The binder covered the N-terminal segment of a head-tail adaptor protein from Thermorudis, together with the neighboring strands. This surface mixes exposed hydrophobic side chains, including a tryptophan, with several positively charged arginines. All structures and binding effects described here were inferred by computation, and none was observed in an experiment.

Target sequence: MQLARLRPIELQRRVALERGSPYEPPETWVTERMLWADVIPLSVSGRAAYQQVAHSQATHVVRLRGRHAISLGQHRFRWRGQILAPVEPAVDPDGTGRWTTVTVELQGDS

Starting binder, a three-helix minibinder of 80 residues: MMSEEELEEEVERLLREEDRLDKEYLRLLAEKQGMDPREAIRENEEMVRIIRGMPREPAVELLKEIIEDLRDMIEEARRQ

Here is the predicted structure of the unmutated complex.
């Protein structure tokens, strides 16, 4: 079993603006809390295989200690000034509740 | 109810405990799978900066979580 190295990461939650205008986005993202997590890049073959099946591009896995409710479309992570957007529901990989993993796409990676 | 001064003191106490535990965990990581200690030191300094920039009560809560997790991870690593 590989030992994890956890780092600070920002969990953001999607919030609809009550007084949106045609010149402002109808929603914004706010910090829900700070978490600490391991951010693991997928291999080239792993990214290709995922895209074949899921029709979206995964780039990393975010691995959180403990149980976390991460809602697809309502949460995202901010890491080193970049956005990591969940592409599938969070999972408990070994069923013990010690870890939560989230497959994510790095936004703006081009 | 803790005063702001008491909260600052608690944050500093928890940061010292986190530092002690992080160093122990780094020692186990280096022993079992190797790692670059300079990157780990830089990462811990970033964590400290983030904590020091947080409101005091959420900072205390996050530090307690980090410490609890470090203790569990150290124990898990020692069993391997």
């Amino acid at each position: 079993m590989q030992l994890a190295r956890l780092r600070p990461i920002e969990l953001q939650r999607r919030v609809a603006l009550e007084r949106g205008s045609p010149y402002e986005p109808p929603e914004t993202w706010v910090t829900e809390r700070m978490l600490w997590a391991d951010v693991i890049p997928l291999s080239v073959s792993g990214r290709a295989a995922y895209q074949q099946v899921a029709h979206s591009q995964a780039t990393h896995v975010v691995r959180l200690r403990g149980r976390h409710a991460i809602s697809l479309g309502q949460h995202r992570f901010r890491w080193r000034g970049q956005i990591l957007a969940p592409v599938e529901p969070a999972v408990d990989p070994d069923g013990t509740g010690r870890w939560t993993t989230v497959t994510v796409e790095l936004q703006g990676d081009s | 109810m803790m005063s702001e001064e008491e909260l600052e003191e608690e944050v500093e106490r928890l940061l010292r405990e986190e530092d002690r535990l992080d160093k122990e965990y780094l020692r186990l990581l280096a022993e079992k799978q190797g790692m670059d200690p300079r990157e780990a030191i830089r990462e811990n300094e970033e964590m400290v900066r983030i904590i020091r920039g947080m409101p005091r009560e959420p900072a205390v809560e996050l530090l307690k979580e980090i410490i609890e997790d470090l203790r569990d991870m150290i124990e898990e690593a020692r069993r391997q």

The binder's first helix lay along target Leu3, Ala4 and Arg5, and its second reached target Arg5, Arg7 and Pro8. The third ran past target Met34 and Trp36 toward Arg65 and Arg98. Every swap below was made in the binder and compared with the baseline, meaning the best design up to that point.

## Design 1: E18N

Glu18, in the first helix, had no steady contact with the target. Basically, E18N pushed predicted binding nowhere, and the baseline stayed as it was. Asn18 found no partner either, and binder Ile50 lost its packing on target Pro8 at no evident cost. The charge at position 18 probably mattered little to the interface.

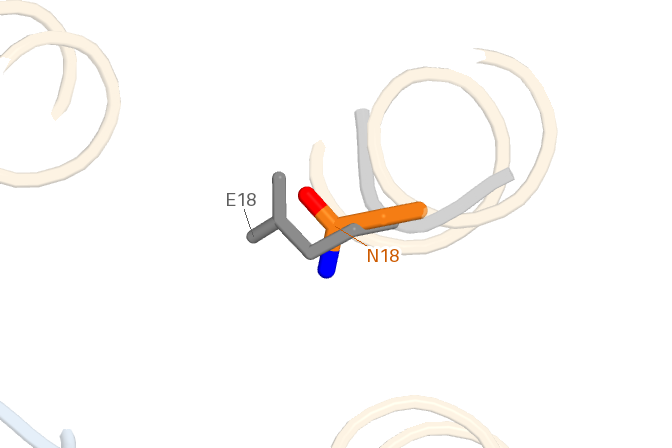
Close-up of E18N, with the old side chain in gray and the new one in orange; target residues, blue in these views, are too distant to be drawn here. Dashes in these pictures mark polar contacts in a single prediction; the text goes by what most predictions agree on, which may be fewer bonds.

## Design 2: Y25L

Tyr25, in the first helix, packed on target Ala4 and hydrogen-bonded to its backbone. Introduced into the baseline, Y25L produced a loss in predicted binding and was dropped. The binder could no longer be placed reliably on the target. Leucine is shorter than tyrosine and has no hydroxyl, so it probably could not hold Ala4 in the same way.

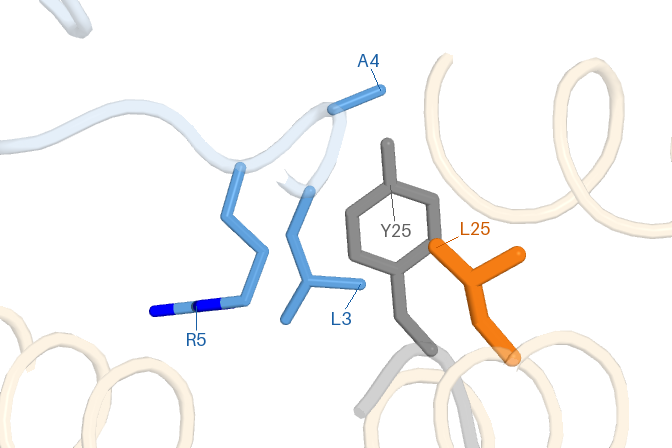
Y25L beside target Leu3, Ala4 and Arg5.

## Design 3: N44W

Asn44, in the second helix, only grazed target Arg5. Against the baseline, N44W came out weaker in the prediction and was set aside. Its binding geometry was uncertain. A large indole ring may have crowded a space that suited a small polar residue.

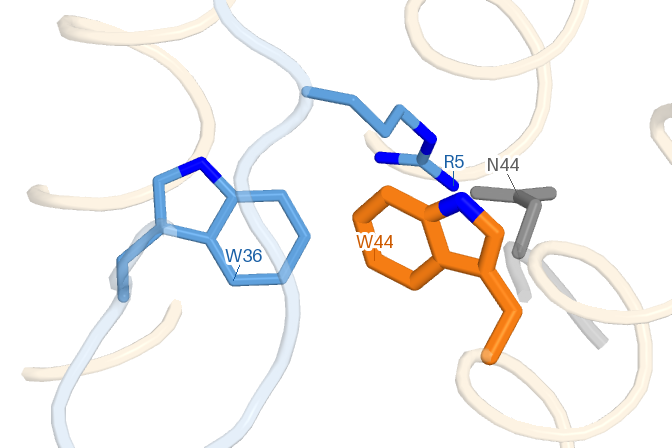
N44W with target Arg5 and Trp36.

## Design 4: Q80W

Gln80, the binder's last residue, rested against target Met1. Basically, Q80W pushed modelled binding downward, so it was not kept. No dependable arrangement of the complex emerged, and the light contact between the chain ends does not explain the loss.

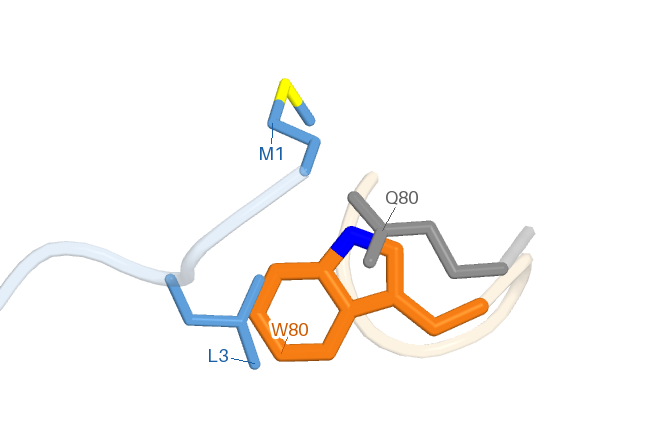
Q80W laid onto the earlier design's pose, near target Met1 and Leu3.

## Design 5: L26F

Leu26, in the first helix, packed against target Arg5. In the baseline, L26F produced a drop in computed binding and was discarded. Where this variant sat was unclear. Arginine has a hydrocarbon stretch that leucine can lie against, and a broader, rigid ring may have fitted it less well.

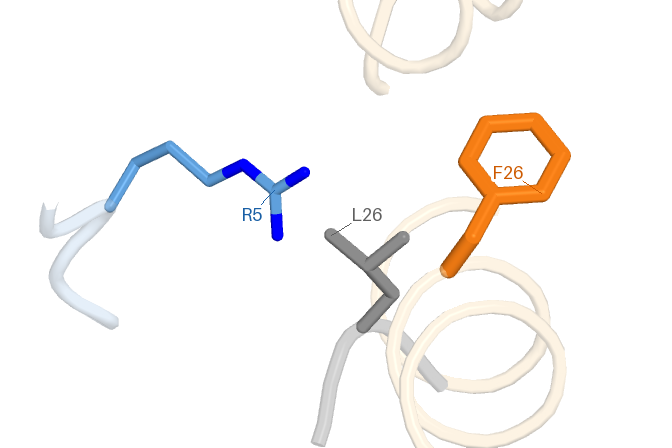
L26F next to target Arg5.

## Design 6: D72W

Asp72, in the third helix, made only glancing contact with target Arg65. D72W was predicted to be weaker than the baseline and went no further. The model did not settle on a position for the binder. The swap added bulk and removed a negative charge near target arginines, and either could have hurt.

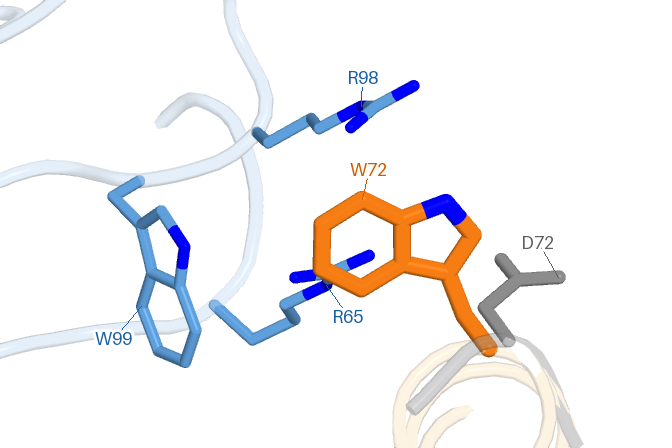
D72W laid onto the earlier design's pose, with target Arg65, Arg98 and Trp99.

## Design 7: E43A

Glu43, in the second helix, formed salt bridges with target Arg5 and Arg7 and also packed on Arg7. Basically, E43A sent predicted binding downward, and the glutamate stayed. The variant lacked a well-defined binding mode. Alanine has neither the reach nor the charge to pair with these arginines, which was the likely cause.

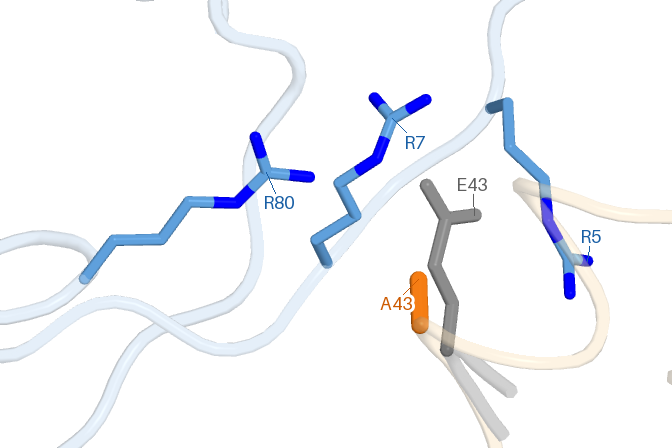
E43A laid onto the earlier design's pose, facing target Arg5, Arg7 and Arg80.

## Design 8: E43V/I50R

Both swaps fell in the second helix, where Glu43 paired with target Arg5 and Arg7 and Ile50 packed on target Pro8. Introduced together, they produced a loss in expected binding and were dropped. The complex was too uncertain to assign contacts. Valine, like alanine, cannot form salt bridges, while Arg50 brought positive charge to an already positive surface. Their separate effects were not resolved.

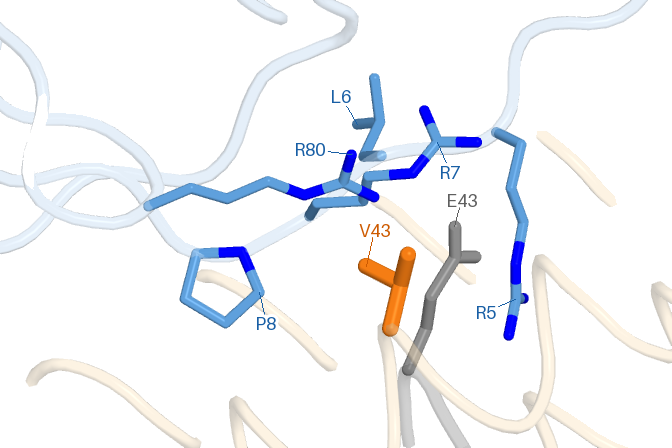
E43V laid onto the earlier design's pose, with target Arg5, Arg7, Pro8 and Arg80.

## Design 9: Y25L/A40S

Tyr25 held target Ala4, while Ala40, in the second helix, hydrogen-bonded through its backbone to target Arg5. Compared with the baseline, Y25L/A40S was computed to be weaker and was not kept. Again the binder had no trustworthy placement. Y25L had been unfavorable alone, so the result showed only that Ser40 did not rescue it.

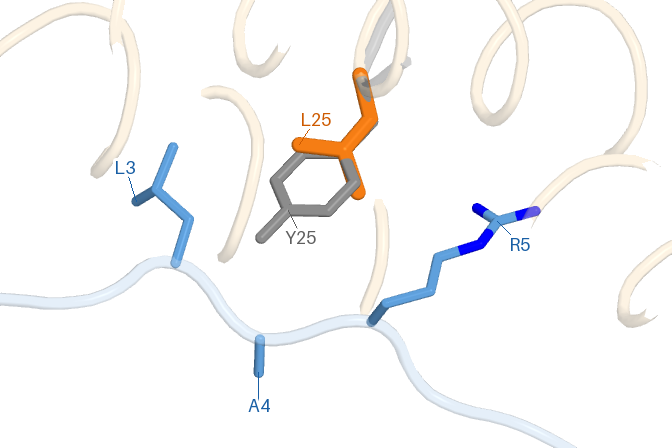
Y25L laid onto the earlier design's pose, beside target Leu3, Ala4 and Arg5.

## Design 10: D72T/E76F

In the third helix, Asp72 brushed target Arg65, and Glu76 formed salt bridges with target Arg65 and Arg98. Basically, D72T/E76F pushed modelled binding downward, leaving the baseline unchanged. The docking was unresolved. Removing both acidic groups probably spoiled the charge match with these arginines, though neither swap was tested alone.

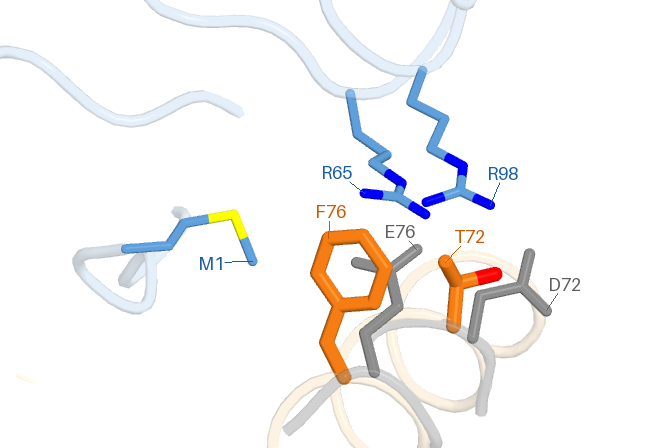
D72T/E76F laid onto the earlier design's pose, with target Met1, Arg65 and Arg98.

## Design 11: E18N/K32R

In the first helix, Glu18 had no steady target partner, and Lys32 packed on target Leu3. Introduced into the baseline, E18N/K32R produced a gain in predicted binding, and both swaps were carried forward as the new baseline.

Asn18 still made no steady contact, and Arg32 only skimmed target Leu3. Farther away, binder Met73 began packing on target Arg65. Since E18N alone had been neutral, the gain probably came from K32R or from the combination. The local contacts do not explain it, although a small shift in how the binder sat might.

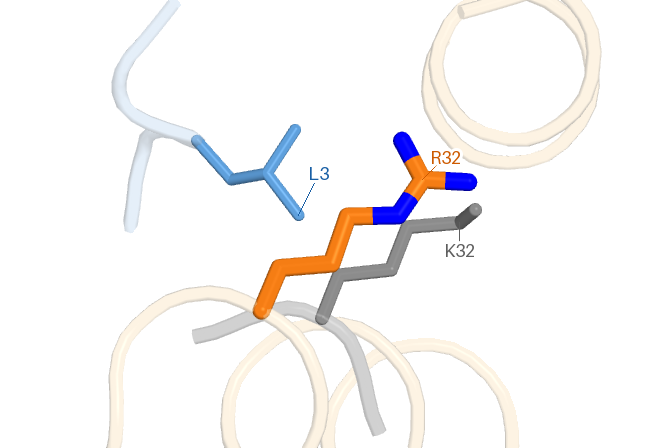
K32R beside target Leu3.

## Design 12: Q33D/D69L

Gln33, in the first helix, packed on target Gln2 and Leu3 and hydrogen-bonded to the Leu3 backbone. Asp69, in the third helix, lay against target Trp36 and Arg65. Against the new baseline, Q33D/D69L was predicted to be far weaker and was discarded. No convincing complex formed in the model. The swaps altered a hydrogen-bonding group at one site and removed an acid beside an arginine at another, so this design could not locate the cause.

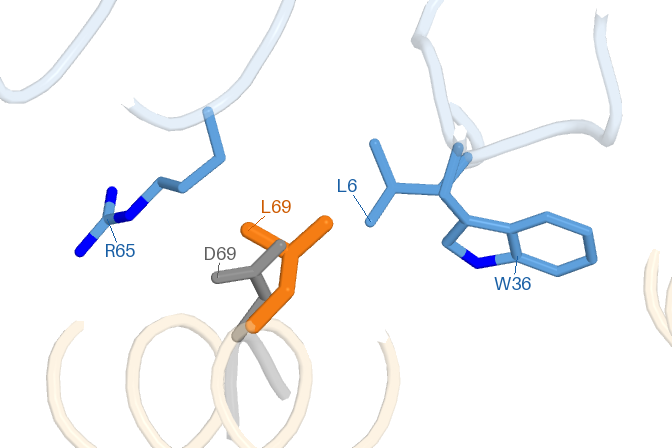
D69L among target Leu6, Trp36 and Arg65.

## Design 13: I50T

In the current baseline, Ile50 lightly touched target Pro8 and Met34. Basically, I50T moved computed binding downward, and the isoleucine stayed. Thr50 kept only a faint contact with Met34, and binder Asp22 lost its salt bridge to target Arg5. A smaller, more polar side chain probably covered this hydrophobic spot less well and may have let the binder shift.

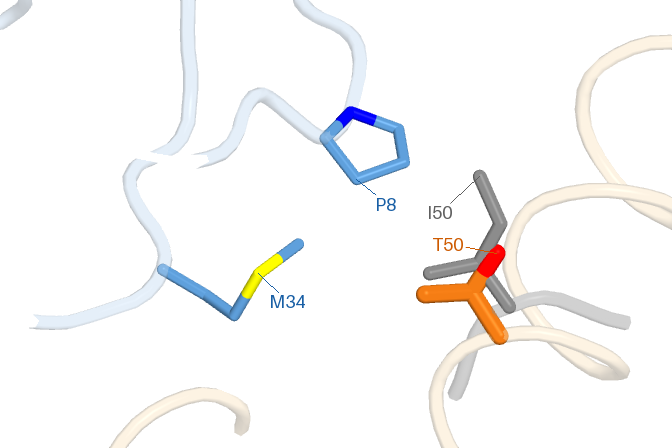
I50T with target Pro8 and Met34.

## Design 14: Q33D

Here Gln33, which lay on target Gln2 and Leu3 and bonded to the Leu3 backbone, was changed alone. Introduced into the baseline, Q33D produced a large loss in predicted binding and was dropped. The binder's position became uncertain.

Aspartate is shorter than glutamine and lacks its hydrogen-bond-donating amide, so it probably could not keep the same hold on the backbone. This swap was enough to account for the outcome of design 12, which left the effect of D69L unknown.

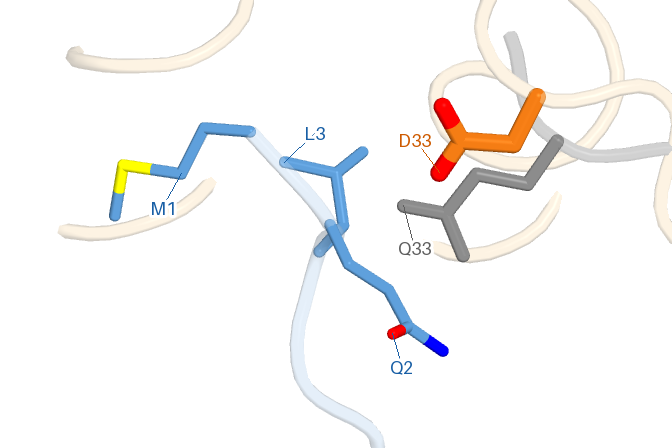
Q33D laid onto the earlier design's pose, near target Met1, Gln2 and Leu3.

## Design 15: L29S

Leu29, in the first helix between Tyr25 and Gln33, packed on target Leu3. Relative to the baseline, L29S was far weaker in the model and was not kept. It gave no reliable bound structure. Small, polar serine probably left the target's leucine without a close-fitting hydrophobic partner.

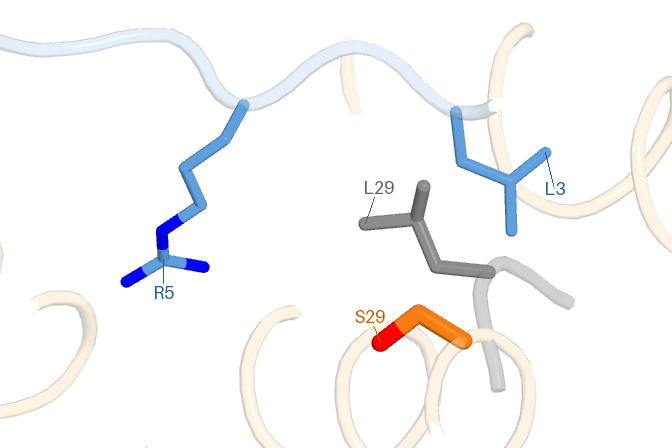
L29S with target Leu3 and Arg5.

## Design 16: L29M

The same Leu29, resting on target Leu3, was changed to methionine. Basically, L29M pushed predicted binding sharply downward, so the leucine stayed. This variant could not be positioned with confidence either. Methionine is hydrophobic but unbranched and more flexible. Together with the serine result, this suggested that the site needed leucine's shape as well as its nonpolar character.

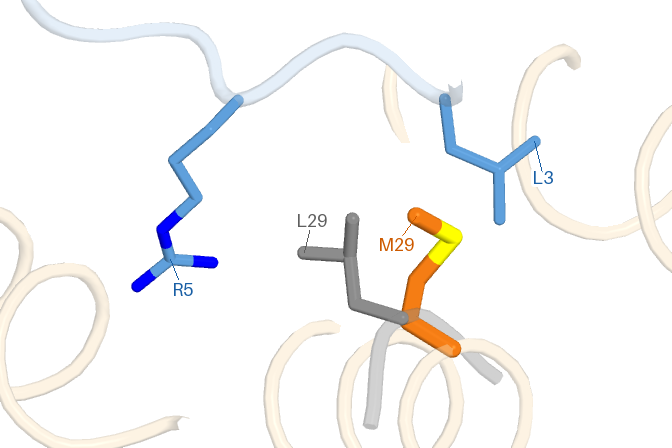
L29M laid onto the earlier design's pose, with target Leu3 and Arg5.

## Design 17: Y25Q

Tyr25 still packed on target Ala4 and hydrogen-bonded to its backbone. Placed in the baseline, Y25Q produced a large fall in expected binding and was discarded. The mode of binding was left undefined. Glutamine can form hydrogen bonds and leucine can pack, yet neither stood in for tyrosine. The position probably needed the reach of a rigid ring with a hydroxyl at its tip.

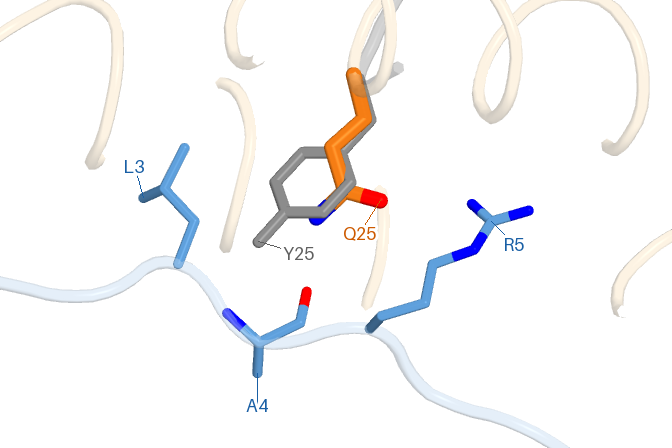
Y25Q laid onto the earlier design's pose, beside target Leu3, Ala4 and Arg5.

## Design 18: I66L

Ile66, in the third helix, packed on target Trp36. Against the baseline, I66L was predicted to be far stronger, and it joined E18N/K32R in the new baseline.

Leu66 kept the contact with Trp36 and also reached target Leu6. Binder Ile51 now packed on Trp36 too, while binder Leu62 gained packing on target Leu35 and a backbone hydrogen bond with Trp36. In exchange, binder Ala40 lost its backbone bond to target Arg5, and binder Gln80 left target Met1.

Leucine has the same size as isoleucine but branches one carbon farther from the backbone, and it is generally more at home in a helix. That change of shape probably let the neighboring side chains close more snugly around the target's tryptophan.

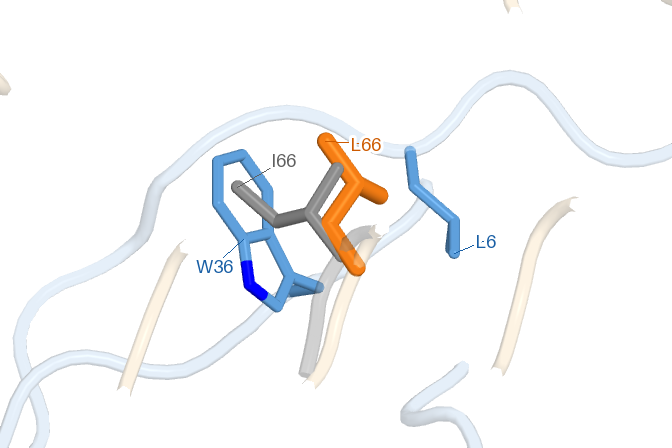
I66L with target Leu6 and Trp36.

## Design 19: L28A/A40F

Leu28, in the first helix, just brushed target Leu3, and Ala40 now did the same to target Arg5. Basically, L28A/A40F drove modelled binding steeply downward, and neither swap was kept.

Ala28 had no steady contact, and Phe40 still only grazed Arg5. Elsewhere, binder Tyr25 lost its packing on target Ala4, and binder Gln33 lost both its packing on target Gln2 and its bond to the Leu3 backbone. Added bulk at position 40, lost support at position 28, or both may have dislodged the first helix from the target's N-terminus.

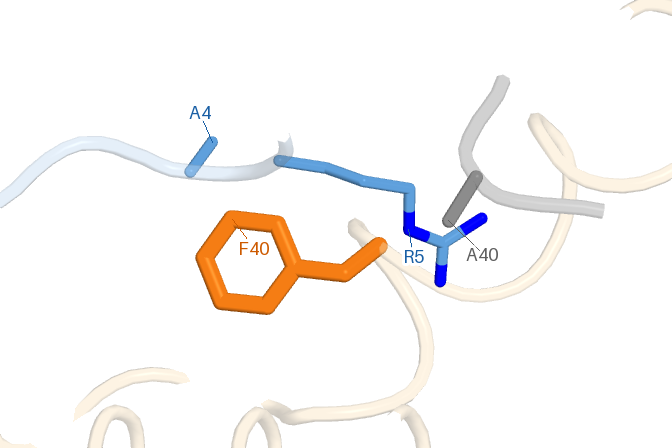
A40F beside target Ala4 and Arg5.

## What the predictions favor

The best design overall was design 18, carrying E18N/K32R/I66L. Its predicted binding was far better than that of the starting binder, and its interface was modelled with confidence.

Final binder sequence: MMSEEELEEEVERLLRENDRLDKEYLRLLAERQGMDPREAIRENEEMVRIIRGMPREPAVELLKELIEDLRDMIEEARRQ

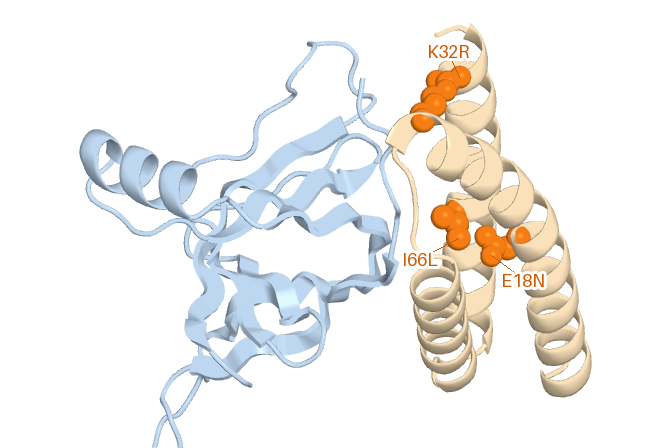
The whole final complex, with the target in pale blue, the binder in pale orange and the side chains that differ from the start as orange spheres.

Along the target's N-terminal segment, the predictions favored tyrosine at binder position 25, leucine at 26 and 29, and glutamine at 33. These residues packed against target Gln2 through Arg5, with Tyr25 and Gln33 also hydrogen-bonding to the backbone. Every replacement tried at these positions lowered predicted binding, even conservative ones. Arg32 came with a gain alongside Asn18, for reasons that remained unclear.

Over target Leu6, Pro8, Met34 and Trp36, the predictions favored closely fitted hydrophobic side chains. Leucine at binder position 66 gave the largest single gain, in a cluster with binder Met47, Ile50, Ile51, Met54, Leu62 and Met73.

The target's arginines were matched by acidic binder residues. Glu43 paired with target Arg5, Arg7 and Arg80, and Glu76 with target Arg65 and Arg98. Binder Asp22 and Glu65 met target Arg5 and Arg33, respectively. Of these acids, only Glu43 was tested alone.

The predictions argued against removing acids that face the arginines, making the hydrophobic contacts smaller and more polar, or disturbing the hydrogen bonds to the target's N-terminal backbone. They also gave no support to large aromatic swaps, since every design that added one had weaker predicted binding.